# A minibinder for a peptidase A2 domain-containing protein

The target was a peptidase A2 domain-containing protein from a Rhodothermaceae bacterium.

Target sequence: MPSFESTIQNNQPLLTVQVSIPNSNLPNSSAGFVALLDTGAQLTSLSPKVPQTLGLMQIGTGTIVPASGQHINVPKFHVRIDIPIATNVQLKGGGQYQSAYLQGKDMDVFQLPFQPPNYDVLLGMDFISLFHITLFRGRFILSN

Starting binder: DEEFERRDGVFMRVERDENGRIVGAVVFDPDAEITEQDILDLLKALDDNRLRVDGRVFTESDKSVMRFMLEVFLRLLQ

Co-folded model of the target and the binder:
Amino acid sequence: MPSFESTIQNNQPLLTVQVSIPNSNLPNSSAGFVALLDTGAQLTSLSPKVPQTLGLMQIGTGTIVPASGQHINVPKFHVRIDIPIATNVQLKGGGQYQSAYLQGKDMDVFQLPFQPPNYDVLLGMDFISLFHITLFRGRFILSN
Amino acid sequence: DEEFERRDGVFMRVERDENGRIVGAVVFDPDAEITEQDILDLLKALDDNRLRVDGRVFTESDKSVMRFMLEVFLRLLQ
């Protein structure tokens, strides 16, 4: 079954995702970033590194309330986020092929007001809900 | 045909959307299993700009996607 699977490290399900400028094939319009899979978040967010790396155009602002209680205005961006859903097929006669396809969606995301130490994308339920998710014995699987 | 060839005959194809962005990839060997070394060799070729498909030079965005996919293929073998 086509899927993405990896290990959970330090109780964090981390994966690399592709973040792109939607509908663009310009050089440097797409790059890989480490993402945290966070079913406790409703909305997906980016570290400041992501818009800087891709040269994203701000499309608006949002307001967040961090633990300090003070309202913070944050930039909003429109991006495409994808993961590779992959499979391995054994051919009759001893051959083999592997295939992968990008799966994801175009979406509006907010910029975090800080740089997380070990990820650049916080994937929320707005993205995760595209997939079946399994967490089992230190591994996680996304499938569709 | 237009894929990179290694000594062992591993072939690769890519799929692009209407904007020319890579959205899929296939690596295959019709006669043998794909090995970790096969994928590592493809990753090296990508980094050395020796990997071409459909006669096109990969842009930096293409290389980002291809590295992403090849690393997933490598993980499937481990």
């Amino acid at each position: 079954m086509p899927s993405f699977e990896s290990t959970i490290q330090n109780n964090q399900p981390l994966l690399t995702v592709q973040v792109s400028i939607p509908n663009s094939n310009l050089p440097n319009s797409s790059a890989g970033f480490v993402a945290l899979l966070d079913t406790g978040a409703q909305l997906t967010s980016l570290s400041p590194k992501v818009p800087q790396t891709l040269g994203l155009m701000q499309i608006g602002t949002g307001t967040i309330v961090p633990a300090s209680g003070q309202h913070i205005n944050v930039p909003k961006f429109h991006v495409r986020i994808d993961i590779p859903i992959a499979t391995n097929v054994q051919l009759k006669g001893g051959g083999q092929y592997q295939s992968a396809y990008l799966q994801g969606k175009d979406m509006d995301v907010f910029q975090l007001p800080f740089q997380p130490p070990n990820y650049d994308v916080l994937l929320g339920m707005d993205f995760i809900s595209l997939f079946h998710i399994t967490l089992f014995r230190g591994r996680f699987i996304l499938s569709n | 045909d237009e894929e990179f060839e290694r000594r062992d005959g591993v072939f690769m194809r890519v799929e692009r959307d209407e904007n020319g962005r890579i959205v899929g990839a296939v690596v295959f060997d019709p006669d043998a299993e794909i090995t970790e070394q096969d994928i590592l060799d493809l990753l090296k070729a990508l980094d050395d700009n020796r990997l071409r498909v459909d006669g096109r030079v990969f842009t930096e965005s293409d290389k980002s996607v291809m590295r992403f996919m090849l690393e997933v293929f490598l993980r499937l073998l481990q």

Every structure and binding change here was computed from predicted interfaces, and none was measured.

## The paired strand and the second helix

Round 1 made V23I+I39R in the binder. V23, on its third strand, paired backbones with target L102, while I39 grazed target Q98. The variant underperformed the starting design, our reference, in silico. Both contacts survived, but binder F73 lost its backbone hydrogen bond to target Q98, with no obvious cause.

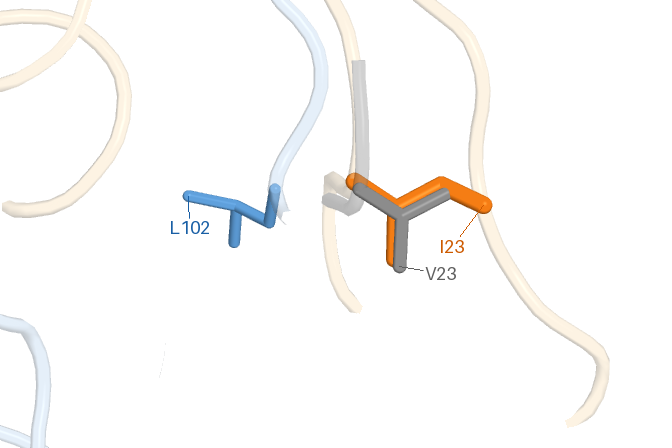
V23I beside target L102, with the old side chain gray, the new one orange and target residues blue. These views use one predicted model apiece and draw its polar contacts as dashes; the text follows the consensus of the predictions, so the two can differ.

Round 2 tried I22S+F68W. I22 had only brushed target L102, but F68, on the second helix, lay against target T16, V17, Q18, I83, P84 and L102. The predicted loss was large. The complex could not be modelled with confidence, perhaps because tryptophan was too bulky for that site.

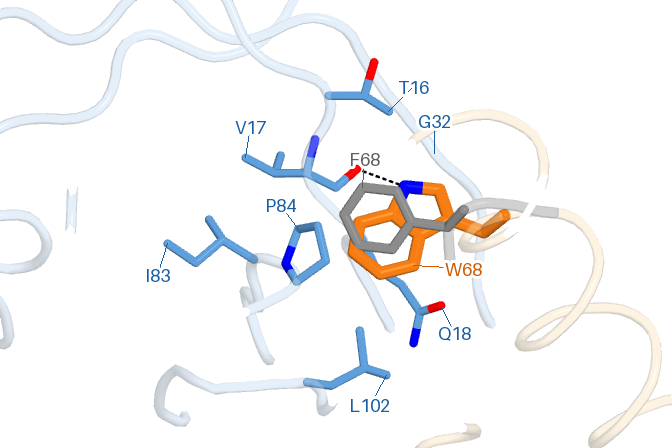
F68W among target T16, Q18, P84 and L102.

In round 3, D31E+L76H replaced a loop residue skimming target G93 to G95 and a helix leucine resting on target T87. This underperformed in silico. E31 stayed peripheral, H76 met target A86 instead, and binder F73 again lost its hydrogen bond. A polar ring may suit this spot less than leucine.

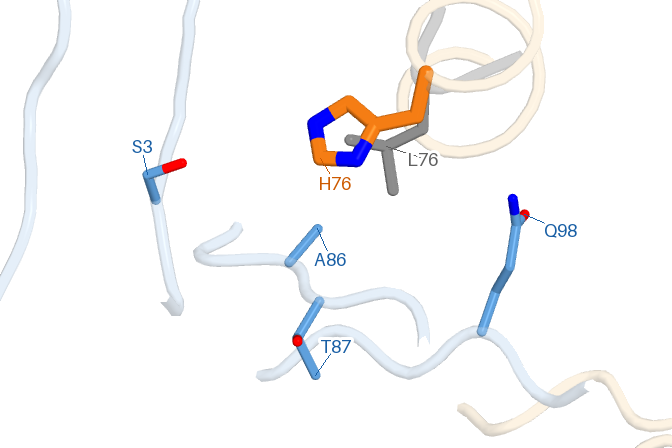
L76H near target A86 and T87.

Round 4 was S64T+F73K. S64 had hydrogen-bonded to target Q18 and the G32 backbone, and F73 had covered target Q98, S99 and A100. A large predicted loss followed. No reliable pose emerged, so we can only suspect that a charge was a poor replacement for the ring.

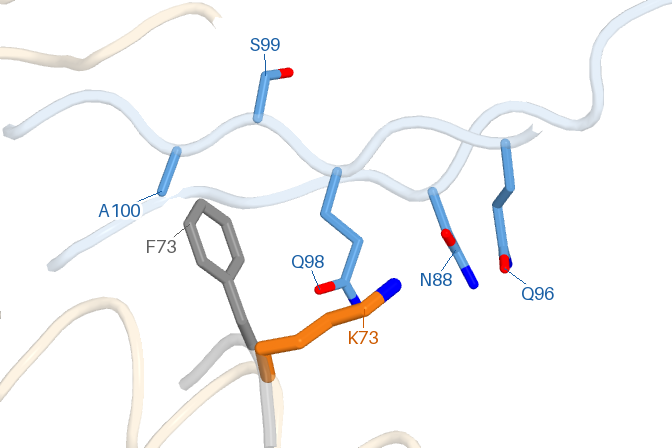
F73K laid onto the earlier pose, by target Q98, S99 and A100.

Round 5, I34V+F73Y, revisited that ring and shortened a loop residue lying on target Q96 and Q98. It underperformed badly in silico. Again the binder could not be placed reliably; the added hydroxyl, the smaller loop residue or both could have been responsible.

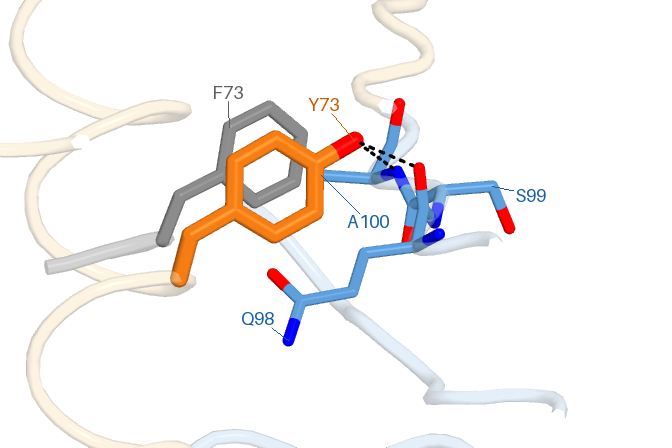
F73Y beside target Q98, S99 and A100.

Round 6 brought V72F+R75M, where V72 had rested on target P84 and R75 had grazed target E5. The prediction was essentially unchanged. F72 spread over target F4, P84, A86 and A100, and M75 also met F4. Binder N19 and A32 lost contacts, however, possibly cancelling the added hydrophobic packing.

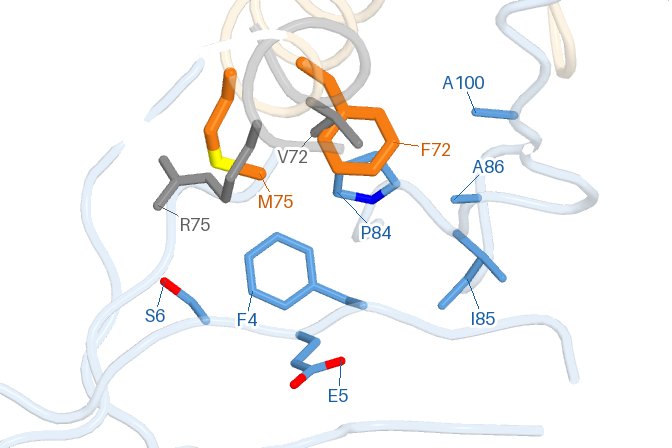
V72F+R75M near target F4, P84, A86 and A100.

In round 7, G24Y+E33Y replaced a strand glycine close to target A100 and Y101 and a glutamate whose backbone bonded to target G94. The result was a predicted loss. Y24 lay on target S99 and Y101, and Y33 on target Q90 and Q96, but the G94 bond disappeared. Extra packing apparently did not compensate.

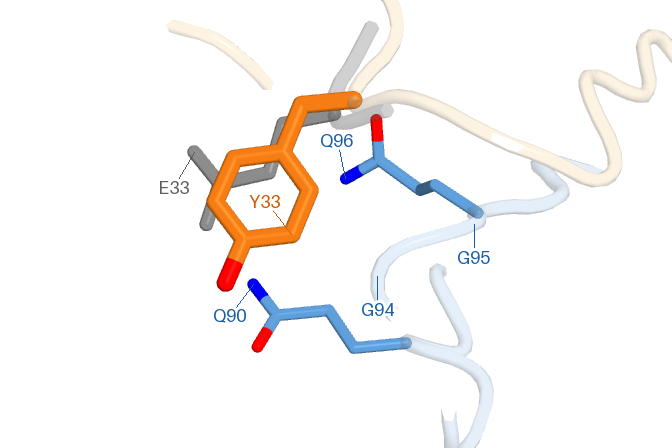
E33Y near target Q90, G94 and Q96.

Round 8, S64L+F73H, returned to the serine bonded to target Q18 and G32 and the ring over target Q98 to A100. It underperformed by a wide margin in silico. L64 found no stable partner, and H73 kept the packing without the backbone bond. Lost hydrogen bonds and a more polar ring were both plausible causes.

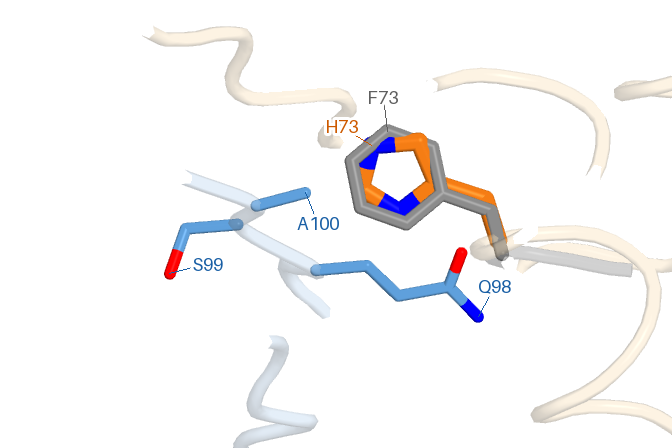
F73H against target Q98, S99 and A100.

## The helix and the target loop around P27

Round 9 made S61L+M69I. S61 had hydrogen-bonded to the backbone of target L26, N28, S29 and S30, while M69 had packed against target A100 and L102. The pair outperformed the reference in silico and replaced it. L61 leaned on target N25 and S30, and I69 only just reached target A100. The contacts offered no clear explanation for the gain.

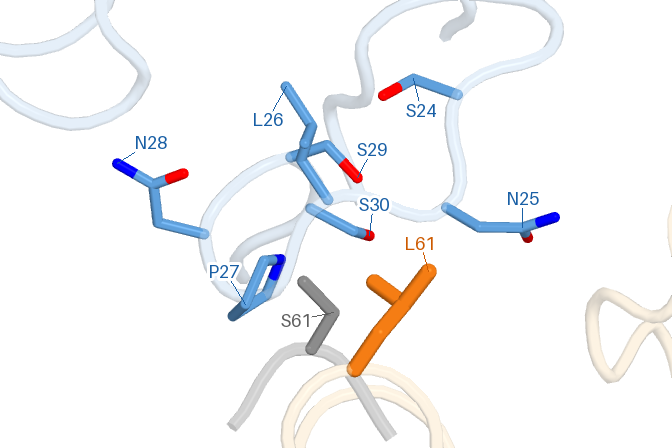
S61L beside the target loop from S24 to S30.

Round 10 applied L61S+I69L to those same residues, one on target N25 and S30, the other near target A100. There was no appreciable predicted change, so the reference stayed. S61 bonded to the target N25 backbone, and L69 packed on target A100 and L102. Leucine at 61 therefore seemed dispensable.

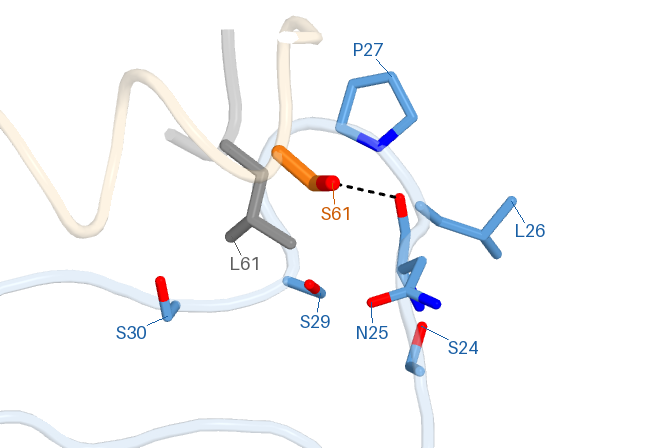
L61S near target N25, P27 and S30.

## The strand and its neighboring loop

Round 11, D31S+E33T, changed residues that lightly touched target G93 to G95 and target Q90, G94 and Q96, respectively. It tied with the reference in silico. The new residues were equally peripheral, suggesting that these negative charges mattered little.

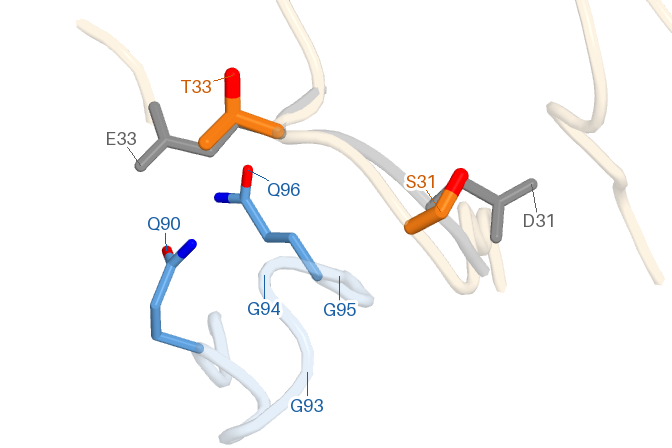
D31S+E33T near target Q90 and G93 to Q96.

Round 12 was A32V+I34Q. A32 had skirted target G94 to Q96, and I34 had held target Q96 and Y97. Predicted binding stayed about level. V32 settled against target Q90, G95 and Q96, Q34 disengaged, and binder F28 and T35 picked up packing. The loop seemingly traded one grip for another.

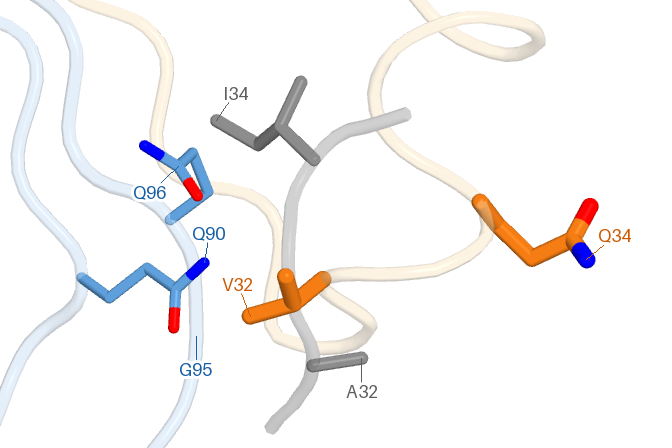
A32V+I34Q by target Q90, G95 and Q96, with the old binder laid onto the new pose.

In round 13, G24N+P30E altered the glycine near target A100 and Y101 and a proline brushing target G95. This gave a predicted loss. N24 hydrogen-bonded to target S99 and lay on Y101, and E30 paired backbones with target G95, but binder E15, I34 and F73 each gave up an interaction. A side chain at 24 may have disturbed the strand's fit.

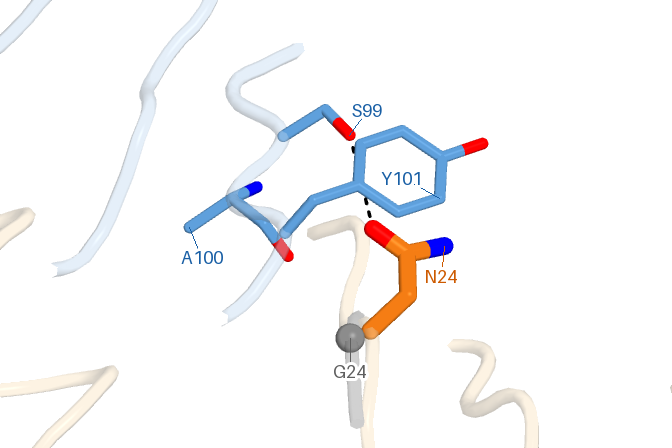
G24N beside target S99, A100 and Y101.

Round 14 tried A32R+I39V, at residues barely reaching target G94 to Q96 and target Q98, respectively. Neither a predicted gain nor a loss resulted. R32 paired backbones with target Q96, V39 lost contact, and binder S64 gained a bond to target Q18. Binder F73 lost its backbone bond here too, so that bond alone probably did not decide outcomes.

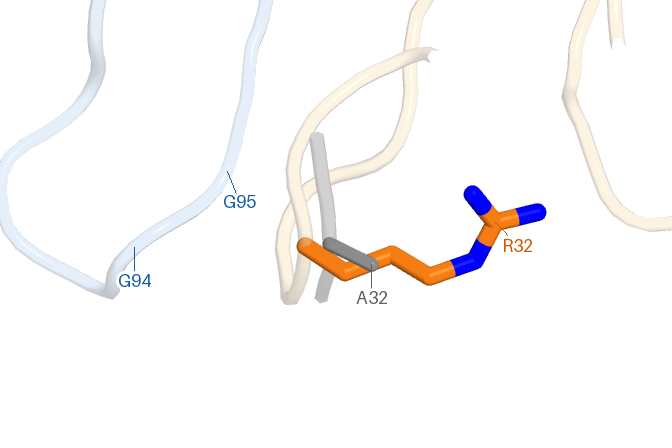
A32R near target G94 and G95.

Round 15, E15N+G24R, changed the glutamate lying on target Y101 and the glycine beside that same ring. The variant underperformed in silico. N15 let go, while R24 bonded to target S99 and packed on Y101. Every replacement of G24 had now accompanied a predicted loss, hinting that glycine fitted best, though none was tested alone.

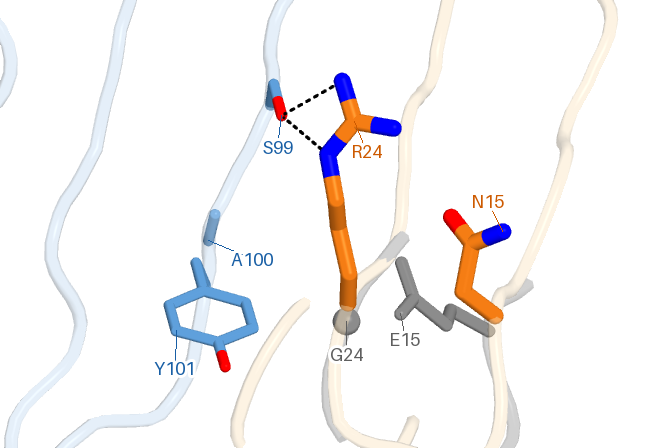
E15N+G24R around target S99, A100 and Y101.

## Along the second helix

Round 16 made L61Q+L76N. L61 had lain on target N25 and S30, and L76 had lightly touched target A86, T87 and Q98. A predicted loss resulted. Q61 kept target N25 and hydrogen-bonded to S29, while N76 no longer reached target T87. As in round 3, a polar residue at 76 may have been unwelcome.

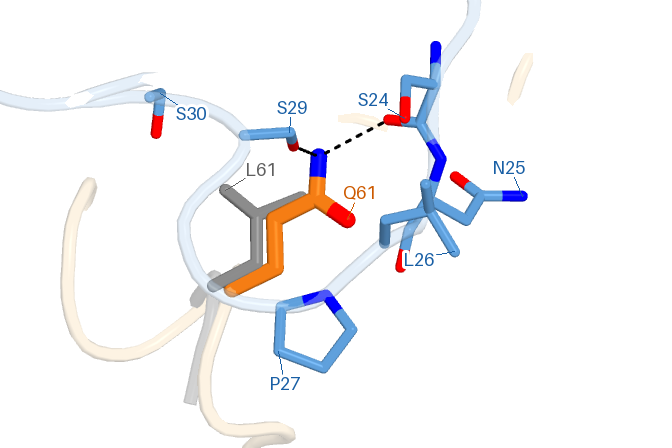
L61Q near target N25, S29 and S30.

Round 17 combined L61S+F68I, replacing the leucine on target N25 and S30 and the ring on target T16, V17, Q18, P84 and L102. It delivered a predicted gain and became the reference. I68 retained target T16, Q18 and P84, while S61 hydrogen-bonded to target P27, S29 and S30. Binder T59 also reached target P27. Since serine's return had brought no gain in round 10, the smaller residue at 68 may have let the helix seat better, though neither substitution was isolated.

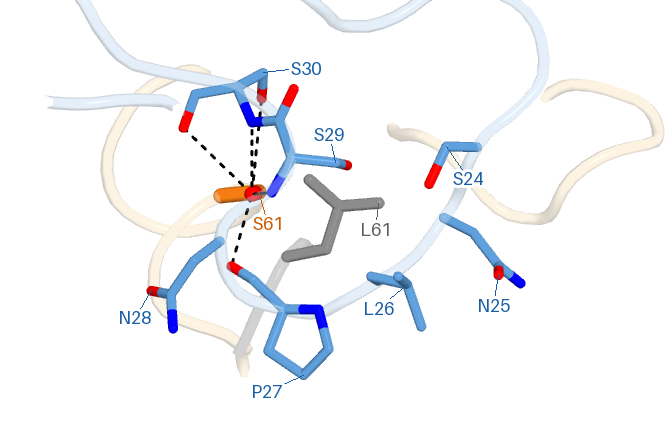
L61S beside target P27, S29 and S30.

In round 18, S64L+F73L replaced the serine engaging target Q18, A31 and G32 and the ring on target Q98 to A100. This underperformed in silico. L64 packed on target A31 and G32, and L73 covered the ring's former partners, but both positions lost their hydrogen bonds. Hydrophobic contact alone was apparently insufficient.

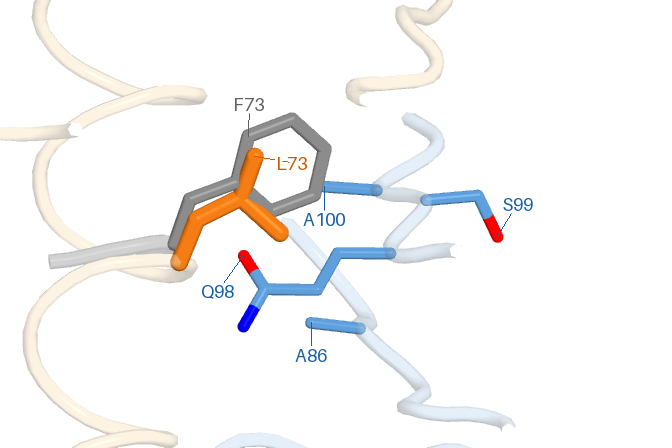
F73L against target Q98, S99 and A100.

Round 19 was D29S+V65N. D29 had paired backbones with target Q96, and V65 had packed on target Q18 and L102. The variant matched the reference in silico and was not kept. S29 preserved the pairing, which needs no particular side chain. N65 kept the packing and added hydrogen bonds to target Q18 and S30, perhaps only repaying the cost of shedding water from its amide.

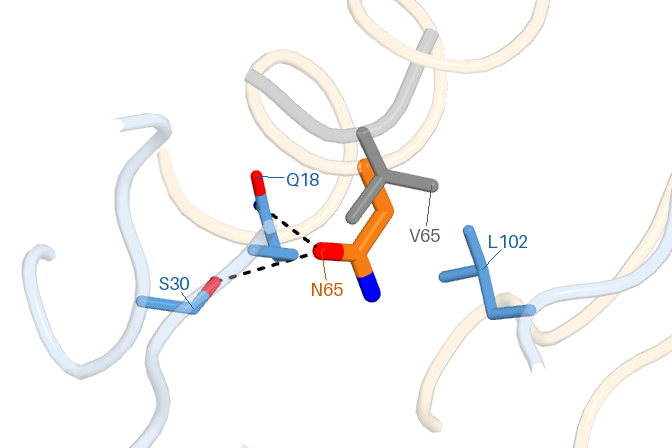
V65N among target Q18, S30 and L102.

## The interface as a whole

The best design came from round 17 and outperformed the start in silico, with a confidently predicted interface. With serine restored at 61, its net change was F68I+M69I.

Final binder: DEEFERRDGVFMRVERDENGRIVGAVVFDPDAEITEQDILDLLKALDDNRLRVDGRVFTESDKSVMRIILEVFLRLLQ

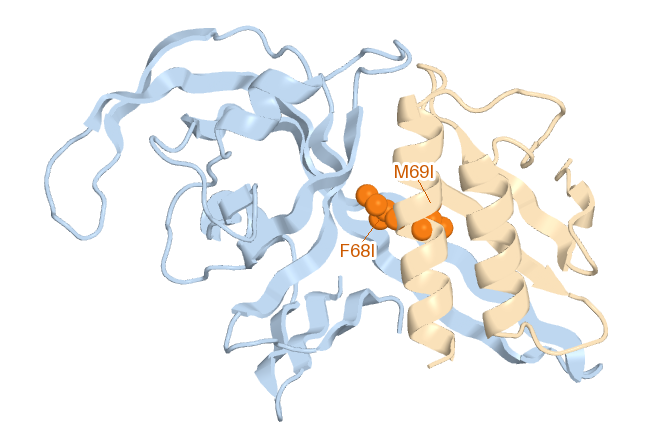
The final complex, target pale blue and binder pale orange, with side chains differing from the start as orange spheres.

The predictions favored a binder that laid a strand along the target's own, pairing the backbones of V23, A25, V27 and D29 with target L102, A100, Q98 and Q96. Glycine at binder position 24 appeared preferable to larger residues, even ones that added contacts.

On the second helix, they favored small hydrogen-bonding side chains at one end: S61 for the target loop around P27, although leucine was also tolerated, and S64 for target Q18 and G32. Further along they favored hydrophobic residues, with isoleucines at 68 and 69 facing target P84 and A100, F73 over target Q98 to A100, and L76 on target A86 and T87. Binder positions 31, 32, 65 and 72 looked more forgiving.

Because substitutions always came in pairs, the cautions remain inferences. The predictions argued against tryptophan at 68, polar residues at 76, and replacing G24, S64 or F73.